Q: The target is an SRPBCC domain-containing protein from Bacteroidota, with this sequence: MFQIFHDVDIKASASDIYKMITTEEGLNIWWTTKSSGTPQINQQYNFYFTDDYDWYARVIDCETDKFINFKLEKADKDWISTSLKFEIIPKDTTTNMLRFEHIGWKQANDHFRRTNFCWGQYLAIMKKWLEK
The binder is a nanobody, numbered sequentially along its chain, which starts as: QVQLQESGGGLVQPGGSLRLSCAASGSDLRVSHAGWYRQAPGKQREPVAISTASSVTLYAEPVKGRFTISRDNAQNKVYLQMNSLKPEDTAVYYCWLLHVVRPFESWGQGTQVTVSS

Predicted structure:
């Protein structure tokens, strides 16, 4: 089993970071194109990109302004049953660290290696937006 | 296979304007972050402007208010309008795509912009 890890320091409040991860407006800034969902355990999120890439995940655990864990239910073949975990960890009065994990990959294949690089780039867009 | 073709570079006087165009093929801009990076002689490549897949825009601080990124998803093109050009803007400008579903990054060959009197 293989995992992707990224830690990103962001000069923003925990609430603002959490909204970027959990709301349609937030997700649509840095990752998805049209998404919906509610950050409550066992609720389903729609991670929509186009009609050809219309993905779904379930919230398996969460706490407002602290963390959320999504389990993929419909996505690319090797993303199904993987989890996206976001944790917000205080660093100082102006900065929080976003700890990102993409857990449950069965193989460290080319798609895994490319996904590892691109997650860093997607999260950097979130950081740049929040710090503007 | 994704191919990016830049055009619109050239020589311009300080205070002038240029419009860069990037034609994408083999990719769908609706599922890509798209943008422009630049590289001046002896410097590292740096981001200039990004239009996200949902058309949110981000700009590097030195170009804010002077440059405008736009996209045409129907024609699969990305544009950079560059106004009030300064000698410091002289660089090779590269079109850039980052696919948000199938994680893939693509670069163009670059187009030269020279701002000189």
């Amino acid at each position: 089993m293989f995992q992707i890890f990224h830690d990103v320091d962001i000069k923003a409040s925990a609430s603002d970071i959490y909204k970027m991860i959990t709301t349609e407006e937030g997700l649509n800034i840095w990752w998805t194109t049209k998404s919906s969902g509610t950050p409550q355990i066992n609720q389903q999120y729609n991670f929509y990109f186009t009609d050809d890439y219309d993905w779904y995940a379930r919230v398996i655990d969460c706490e407002t302004d602290k963390f959320i864990n999504f389990k993929l239910e419909k996505a690319d073949k090797d993303w199904i049953s993987t989890s996206l975990k976001f944790e917000i960890i205080p660093k100082d009065t102006t900065t929080n660290m976003l700890r990102f994990e993409h857990i449950g990959w069965k193989q460290a294949n080319d798609h895994f290696r490319r996904t590892n690089f691109c997650w860093g780039q997607y999260l950097a867009i979130m950081k740049k937006w929040l710090e503007k | 296979q994704v191919q990016l073709q830049e055009s619109g570079g050239g020589l311009v006087q300080p205070g002038g304007s240029l419009r860069l165009s990037c034609a994408a093929s083999g990719s769908d801009l609706r599922v890509s972050h798209a943008g422009w990076y630049r590289q001046a002689p002896g410097k590292q490549r740096e981001p200039v402007a990004i239009s996200t897949a949902s058309s949110v825009t981000l700009y590097a601080e030195p170009v804010k208010g002077r440059f405008t990124i736009s996209r045409d998803n129907a024609q699969n093109k990305v544009y950079l309008q560059m106004n009030s050009l300064k000698p410091e803007d002289t660089a090779v400008y590269y079109c850039w795509l980052l696919h948000v579903v199938r994680p893939f990054e693509s670069w163009g060959q670059g187009t030269q912009v020279t701002v000189s009197s």
Every structure here is computed, and so is every outcome: where we speak of binding, we mean a model's prediction, not a measurement. The first edit is P103N, in CDR3. What does it do?

A: Predicted affinity is higher, so N103 joins the baseline. In the starting design, P103 sits against the target's H111, R114, T115 and C118, making contact but no hydrogen bonds. N103 still touches T115 and C118, and its side chain now hydrogen-bonds to T115 and Y122, while its backbone bonds to R114. Nearby, the binder's V100 loses a backbone hydrogen bond to W31 but gains contact with Y122. A likely reason for the gain is that this patch of the target offers polar partners, which asparagine can use and proline's side chain cannot.

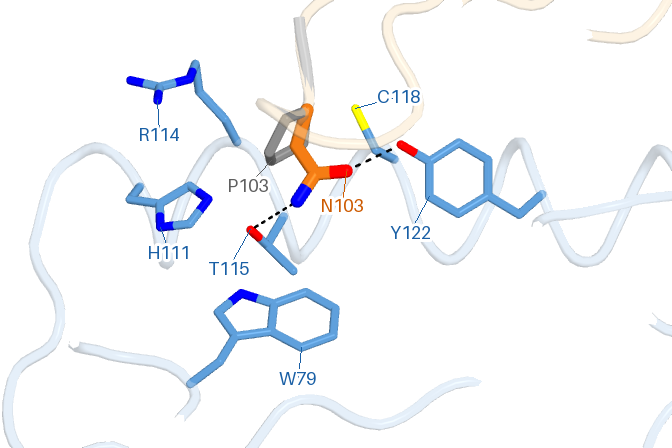
P103N, with the old side chain in gray, the new one in orange and the target's residues, among them H111, R114, T115 and Y122, in blue. In every panel, a dashed line is a polar contact in that particular model; the text follows the consensus of the predictions, so the two can differ.

Q: Next is A53P, in CDR2. A53 lies at the edge of the interface, with only slight contact to the target's T33. How does the proline fare?

A: Its predicted affinity is lower, and the baseline keeps A53. P53 touches T33 as lightly as alanine did, and the small changes elsewhere are gains: H33 reaches Y122, and N103 reaches R114. The contacts therefore don't explain the drop. Proline is more rigid than alanine, so a strained CDR2 is possible, but that is only a guess.

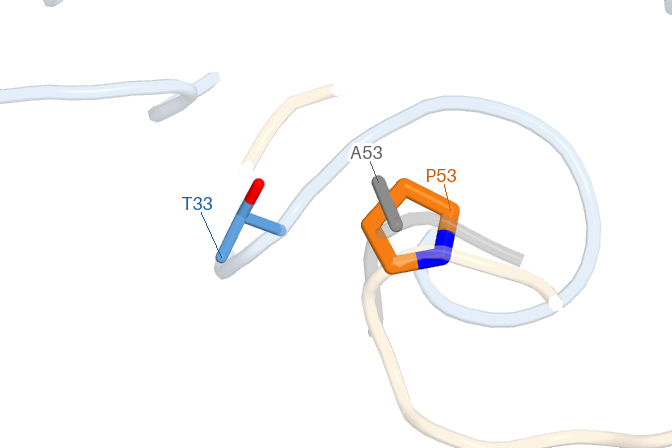
A53P beside the target's T33.

Q: W96L is an edit at the start of CDR3, where W96 makes light contact with the target's Q121 and I125. What happens when the large aromatic ring gives way to a smaller aliphatic side chain?

A: Predicted affinity is about the same, and W96 stays. L96 keeps a faint contact with Q121 and loses the one with I125, while H33 picks up contact with Y122. The tryptophan, for all its size, seems to contribute little here, so there is little to lose by trimming it.

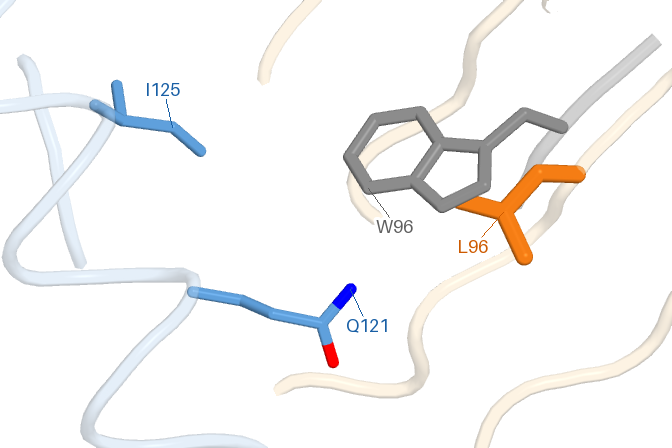
W96L near the target's Q121 and I125.

Q: What about Y59F? Y59 is in CDR2 and has no steady contact with the target. The edit removes only its hydroxyl group.

A: There is no real change in predicted affinity, and the baseline keeps Y59. F59 merely grazes K128. Since the hydroxyl wasn't bonded to the target, its removal would be expected to matter little.

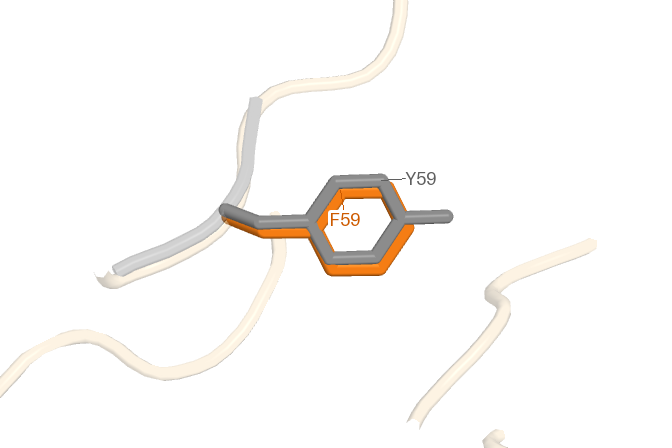
Y59F, with no target residue close enough to be drawn.

Q: F104I returns to CDR3, next door to N103. F104 only grazes R114 and C118 on the target. What does isoleucine do there?

A: It makes predicted affinity much lower, so F104 stays. The puzzle is that I104 grazes the same two residues, and the neighbourhood even gains contacts: H33 with Y122, and N103 with both R114 and Y122. Nothing in the contact pattern accounts for so large a loss. What the edit does remove is an aromatic ring, so the ring may matter in some way that direct contacts don't show.

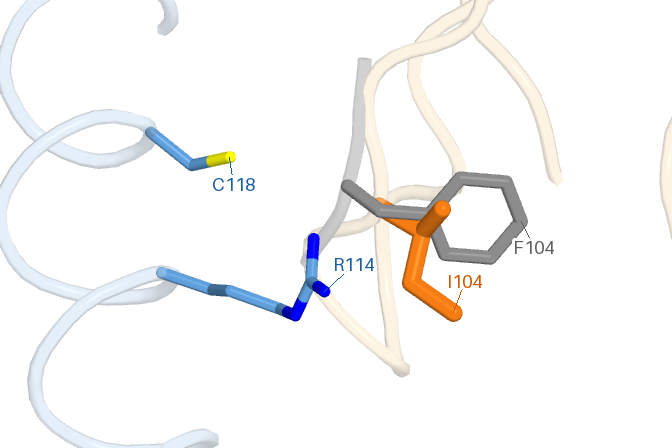
F104I near the target's R114 and C118.

Q: Now H99N, also in CDR3. H99 holds the target's Y122 through a backbone hydrogen bond. What does changing its side chain do?

A: Predicted affinity is higher, and N99 enters the baseline. The bond to Y122 comes from the binder's backbone, and it survives the edit. The one recorded gain is at N103, whose side chain now also hydrogen-bonds to the target's H111. That extra bond may help, but N99 itself makes no new contact, so the reason for the improvement remains uncertain.

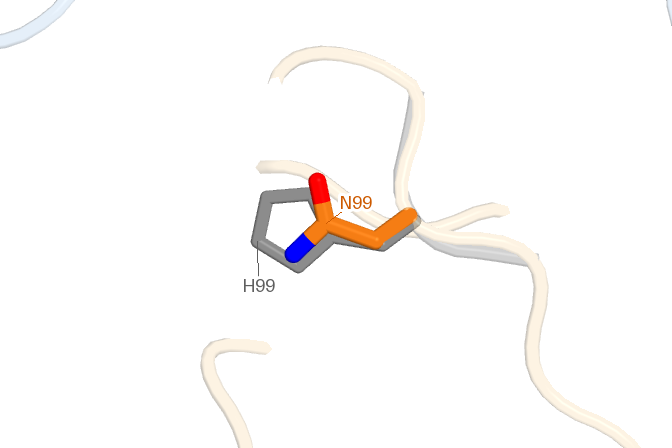
H99N, with no target residue close enough to be drawn.

Q: The next mutant carries two edits, Y59M in CDR2 and N103D in CDR3. N103 now bonds to H111, T115 and Y122 through its side chain and to R114 through its backbone. What does the pair do?

A: Together they give a higher predicted affinity, and both are carried forward. D103 keeps all of those hydrogen bonds and adds closer contact with H111. M59 has no steady contact with the target, and V31 loses its contact with F49. Aspartate's negative charge could suit a site beside the positively charged R114, which makes N103D the more plausible contributor. Still, the edits were tried only together, so neither can be given the credit.

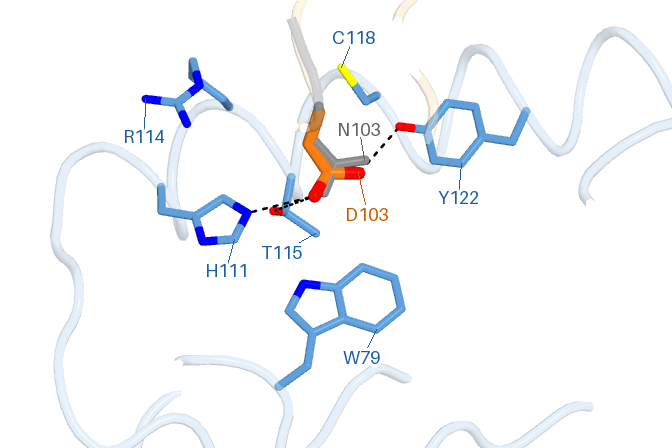
N103D among the target's H111, R114, T115, C118 and Y122.

Q: S54L is in CDR2. The side chain of S54 hydrogen-bonds to the backbone of the target's N28, and it also touches T33. Does a larger, greasy side chain do better?

A: No, predicted affinity is far lower, and S54 remains. L54 touches both N28 and T33, but it has lost the hydrogen bond, because leucine's side chain cannot form one. Elsewhere the exchange is mixed: V31 regains F49 and R102 reaches Y53, while V101 loses W55. The missing bond is the most likely reason for the fall.

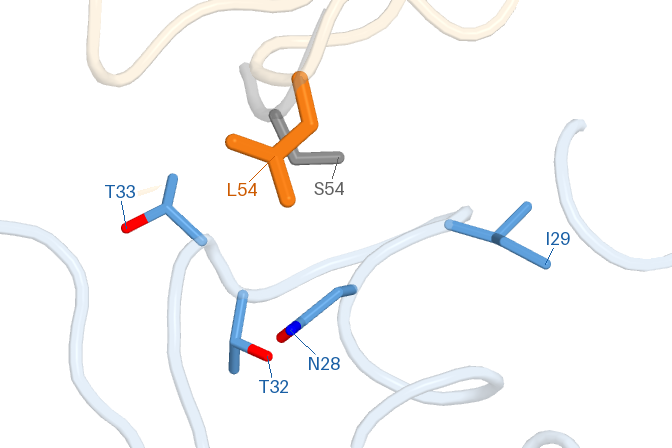
S54L beside the target's N28, I29, T32 and T33.

Q: Another double mutant combines R30K in CDR1 with V100L in CDR3. R30 lightly touches T33, F49 and T50, while V100 sits against F49 and Y122. What is the result?

A: Predicted affinity drops sharply, and neither edit is kept. K30 retains only a slight contact with T33. L100 still meets F49 and Y122 and adds W31, yet contacts disappear around it: H33 loses I125, L98 loses C118 and V101 loses W55. Leucine is bigger than valine, so it may crowd its neighbours, but the pair doesn't show which edit does the harm.

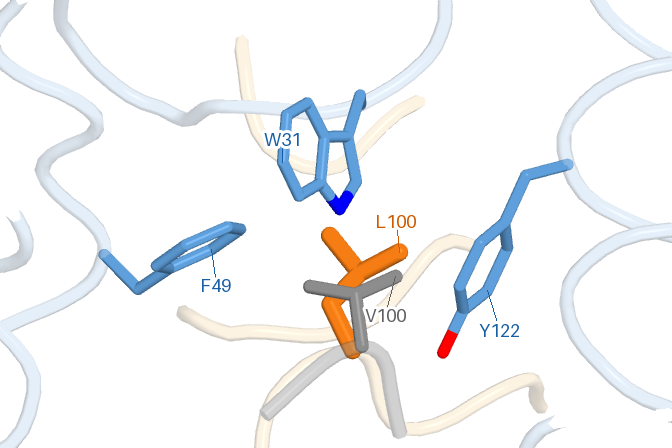
V100L near the target's W31, F49 and Y122.

Q: V31T and L58P come next, also as a pair. V31, in CDR1, touches T50. L58, in CDR2, lies against K128 and W129. How do they do?

A: Predicted affinity is lower, so V31 and L58 stay. T31 gives up T50 for Y53. P58 holds on to W129 but trades K128 for I125, and the binder's A60 now touches K132. The contacts are rearranged more than lost, so they don't clearly explain the decline, and the two edits can't be separated.

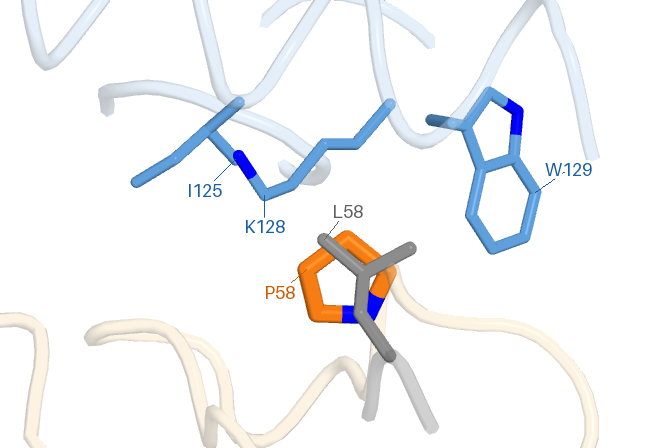
L58P near the target's I125, K128 and W129.

Q: Position 103 comes up again with D103W. This swaps a small, charged side chain for a large aromatic one, on a target surface with several aromatic residues. Does that pay?

A: It costs a great deal, with predicted affinity much lower, and D103 stays in the baseline. W103 does find plenty to touch: W31, W55, W79, T115, C118, W119 and Y122. In return it gives up every hydrogen bond that D103 makes, to H111, T115, Y122 and R114, and R102 loses its own backbone bond to R114. The broad new contact apparently doesn't make up for the lost polar network.

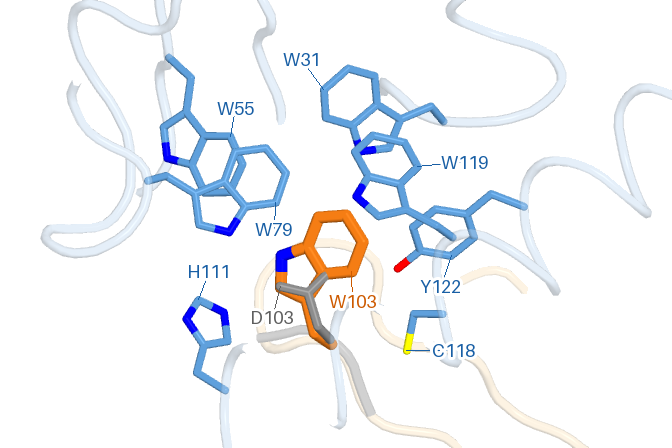
D103W among the target's W31, W55, W79, H111, C118, W119 and Y122.

Q: The next mutant pairs H33L in CDR1 with V101D in CDR3. H33's side chain hydrogen-bonds to the backbone of W30 and touches I125. V101 sits among F49, Y53 and W55. What follows?

A: A steep fall in predicted affinity, and both edits are dropped. The model doesn't settle on a trustworthy placement for this mutant, so its contacts can't be compared. By their chemistry, H33L removes a side chain that hydrogen-bonds, and V101D puts a charge among aromatic rings. Either could hurt, and the pair doesn't say which does.

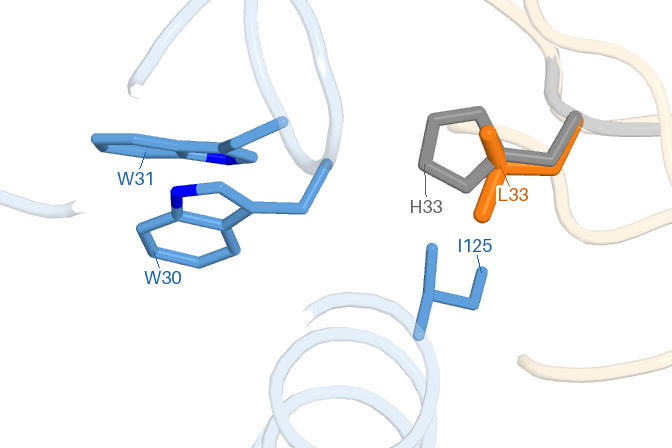
H33L laid onto the earlier design's pose, near the target's W30, W31 and I125.

Q: V100S tests position 100 alone, replacing valine with a small polar side chain. V100 still touches F49 and Y122. What changes?

A: Predicted affinity is much lower, and V100 is retained. S100 touches the same two residues, and there are even small gains, V31 with F49 and S54 with N28. The difference is therefore probably in the quality of the contact: serine offers less greasy surface to these two aromatic residues than valine does.

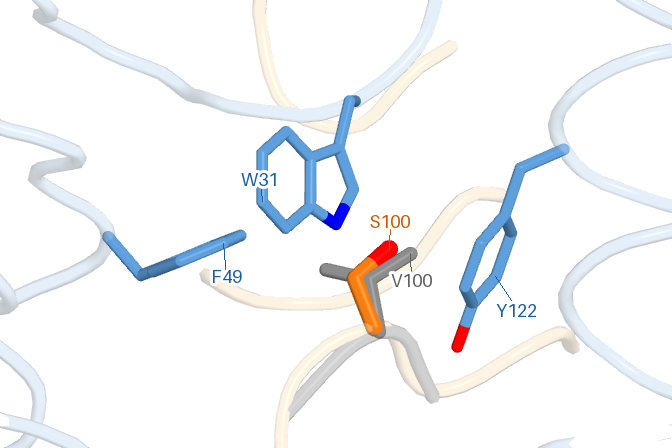
V100S near the target's W31, F49 and Y122.

Q: L98F is an edit in CDR3, where L98 lies against C118, Q121 and Y122. Can the bulkier, aromatic phenylalanine take its place?

A: Not according to the prediction, which puts affinity far lower, so L98 stays. Here too the modelled position is unreliable, and there are no new contacts to read. Phenylalanine is also greasy, so lost hydrophobicity is an unlikely cause. Its larger size may simply not fit.

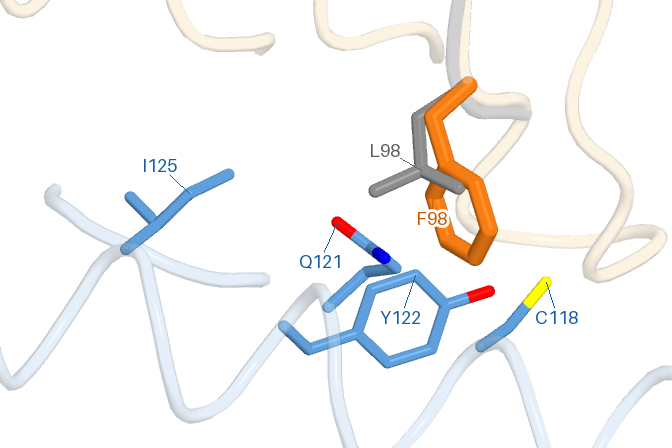
L98F laid onto the earlier design's pose, near the target's C118, Q121, Y122 and I125.

Q: Last is N99D, which puts a negative charge where N99 bonds to Y122 through its backbone. What does it do?

A: Predicted affinity is practically unchanged, and the baseline keeps N99. The backbone bond to Y122 persists. I50 gains contact with I125 as H33 loses it. The side chain at 99 makes no recorded contact of its own, which fits with the added charge mattering little.

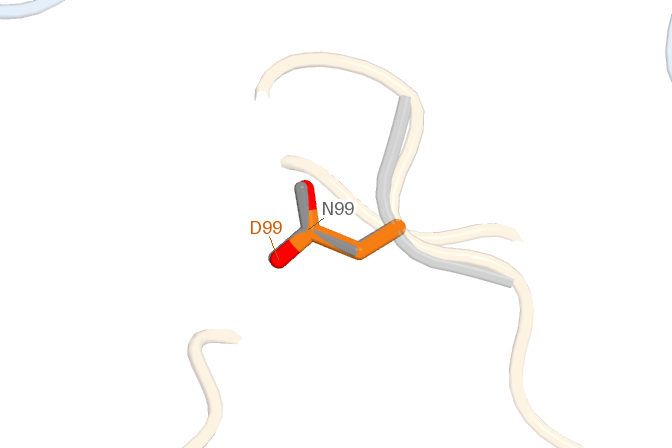
N99D, with no target residue close enough to be drawn.

Q: Which design comes out best overall?

A: The best is the baseline that has stood since Y59M and N103D were added. It differs from the start by Y59M, H99N and P103D, and its predicted affinity is far higher than the starting design's. Its sequence is: QVQLQESGGGLVQPGGSLRLSCAASGSDLRVSHAGWYRQAPGKQREPVAISTASSVTLMAEPVKGRFTISRDNAQNKVYLQMNSLKPEDTAVYYCWLLNVVRDFESWGQGTQVTVSS

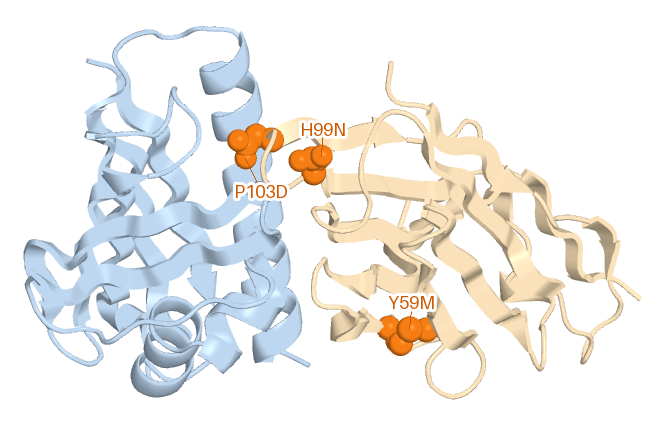
The whole final complex, with the target in pale blue, the binder in pale orange and the side chains that differ from the start as orange spheres.

Q: So what does this target want from a binder?

A: The predictions favor a CDR3 that combines greasy and polar contacts. At 103 they favor a compact polar side chain that hydrogen-bonds to H111, T115 and Y122. Asparagine improves on proline, aspartate does well alongside Y59M, and tryptophan fails badly despite its many contacts. At 100, valine suits F49 and Y122: serine does much worse, and leucine does too, though only tested with R30K. At 98, leucine is favored over phenylalanine. F104 is best left aromatic, even though its contacts don't show why.

In CDR2, a small side chain that can hydrogen-bond to the backbone of N28 is favored at 54, and proline is best avoided at 53. H33 and V101 look worth keeping for their contacts, as do V31 and L58, but each of these pairs was changed together, so the evidence for any one residue is weaker.

Some positions are more forgiving. Leucine is tolerated at 96, phenylalanine at 59, and either asparagine or aspartate at 99, where the backbone makes the bond. The broader lesson is that more contact is not the same as better predicted binding: what a side chain offers its neighbours, and whether it fits, seem to count for more.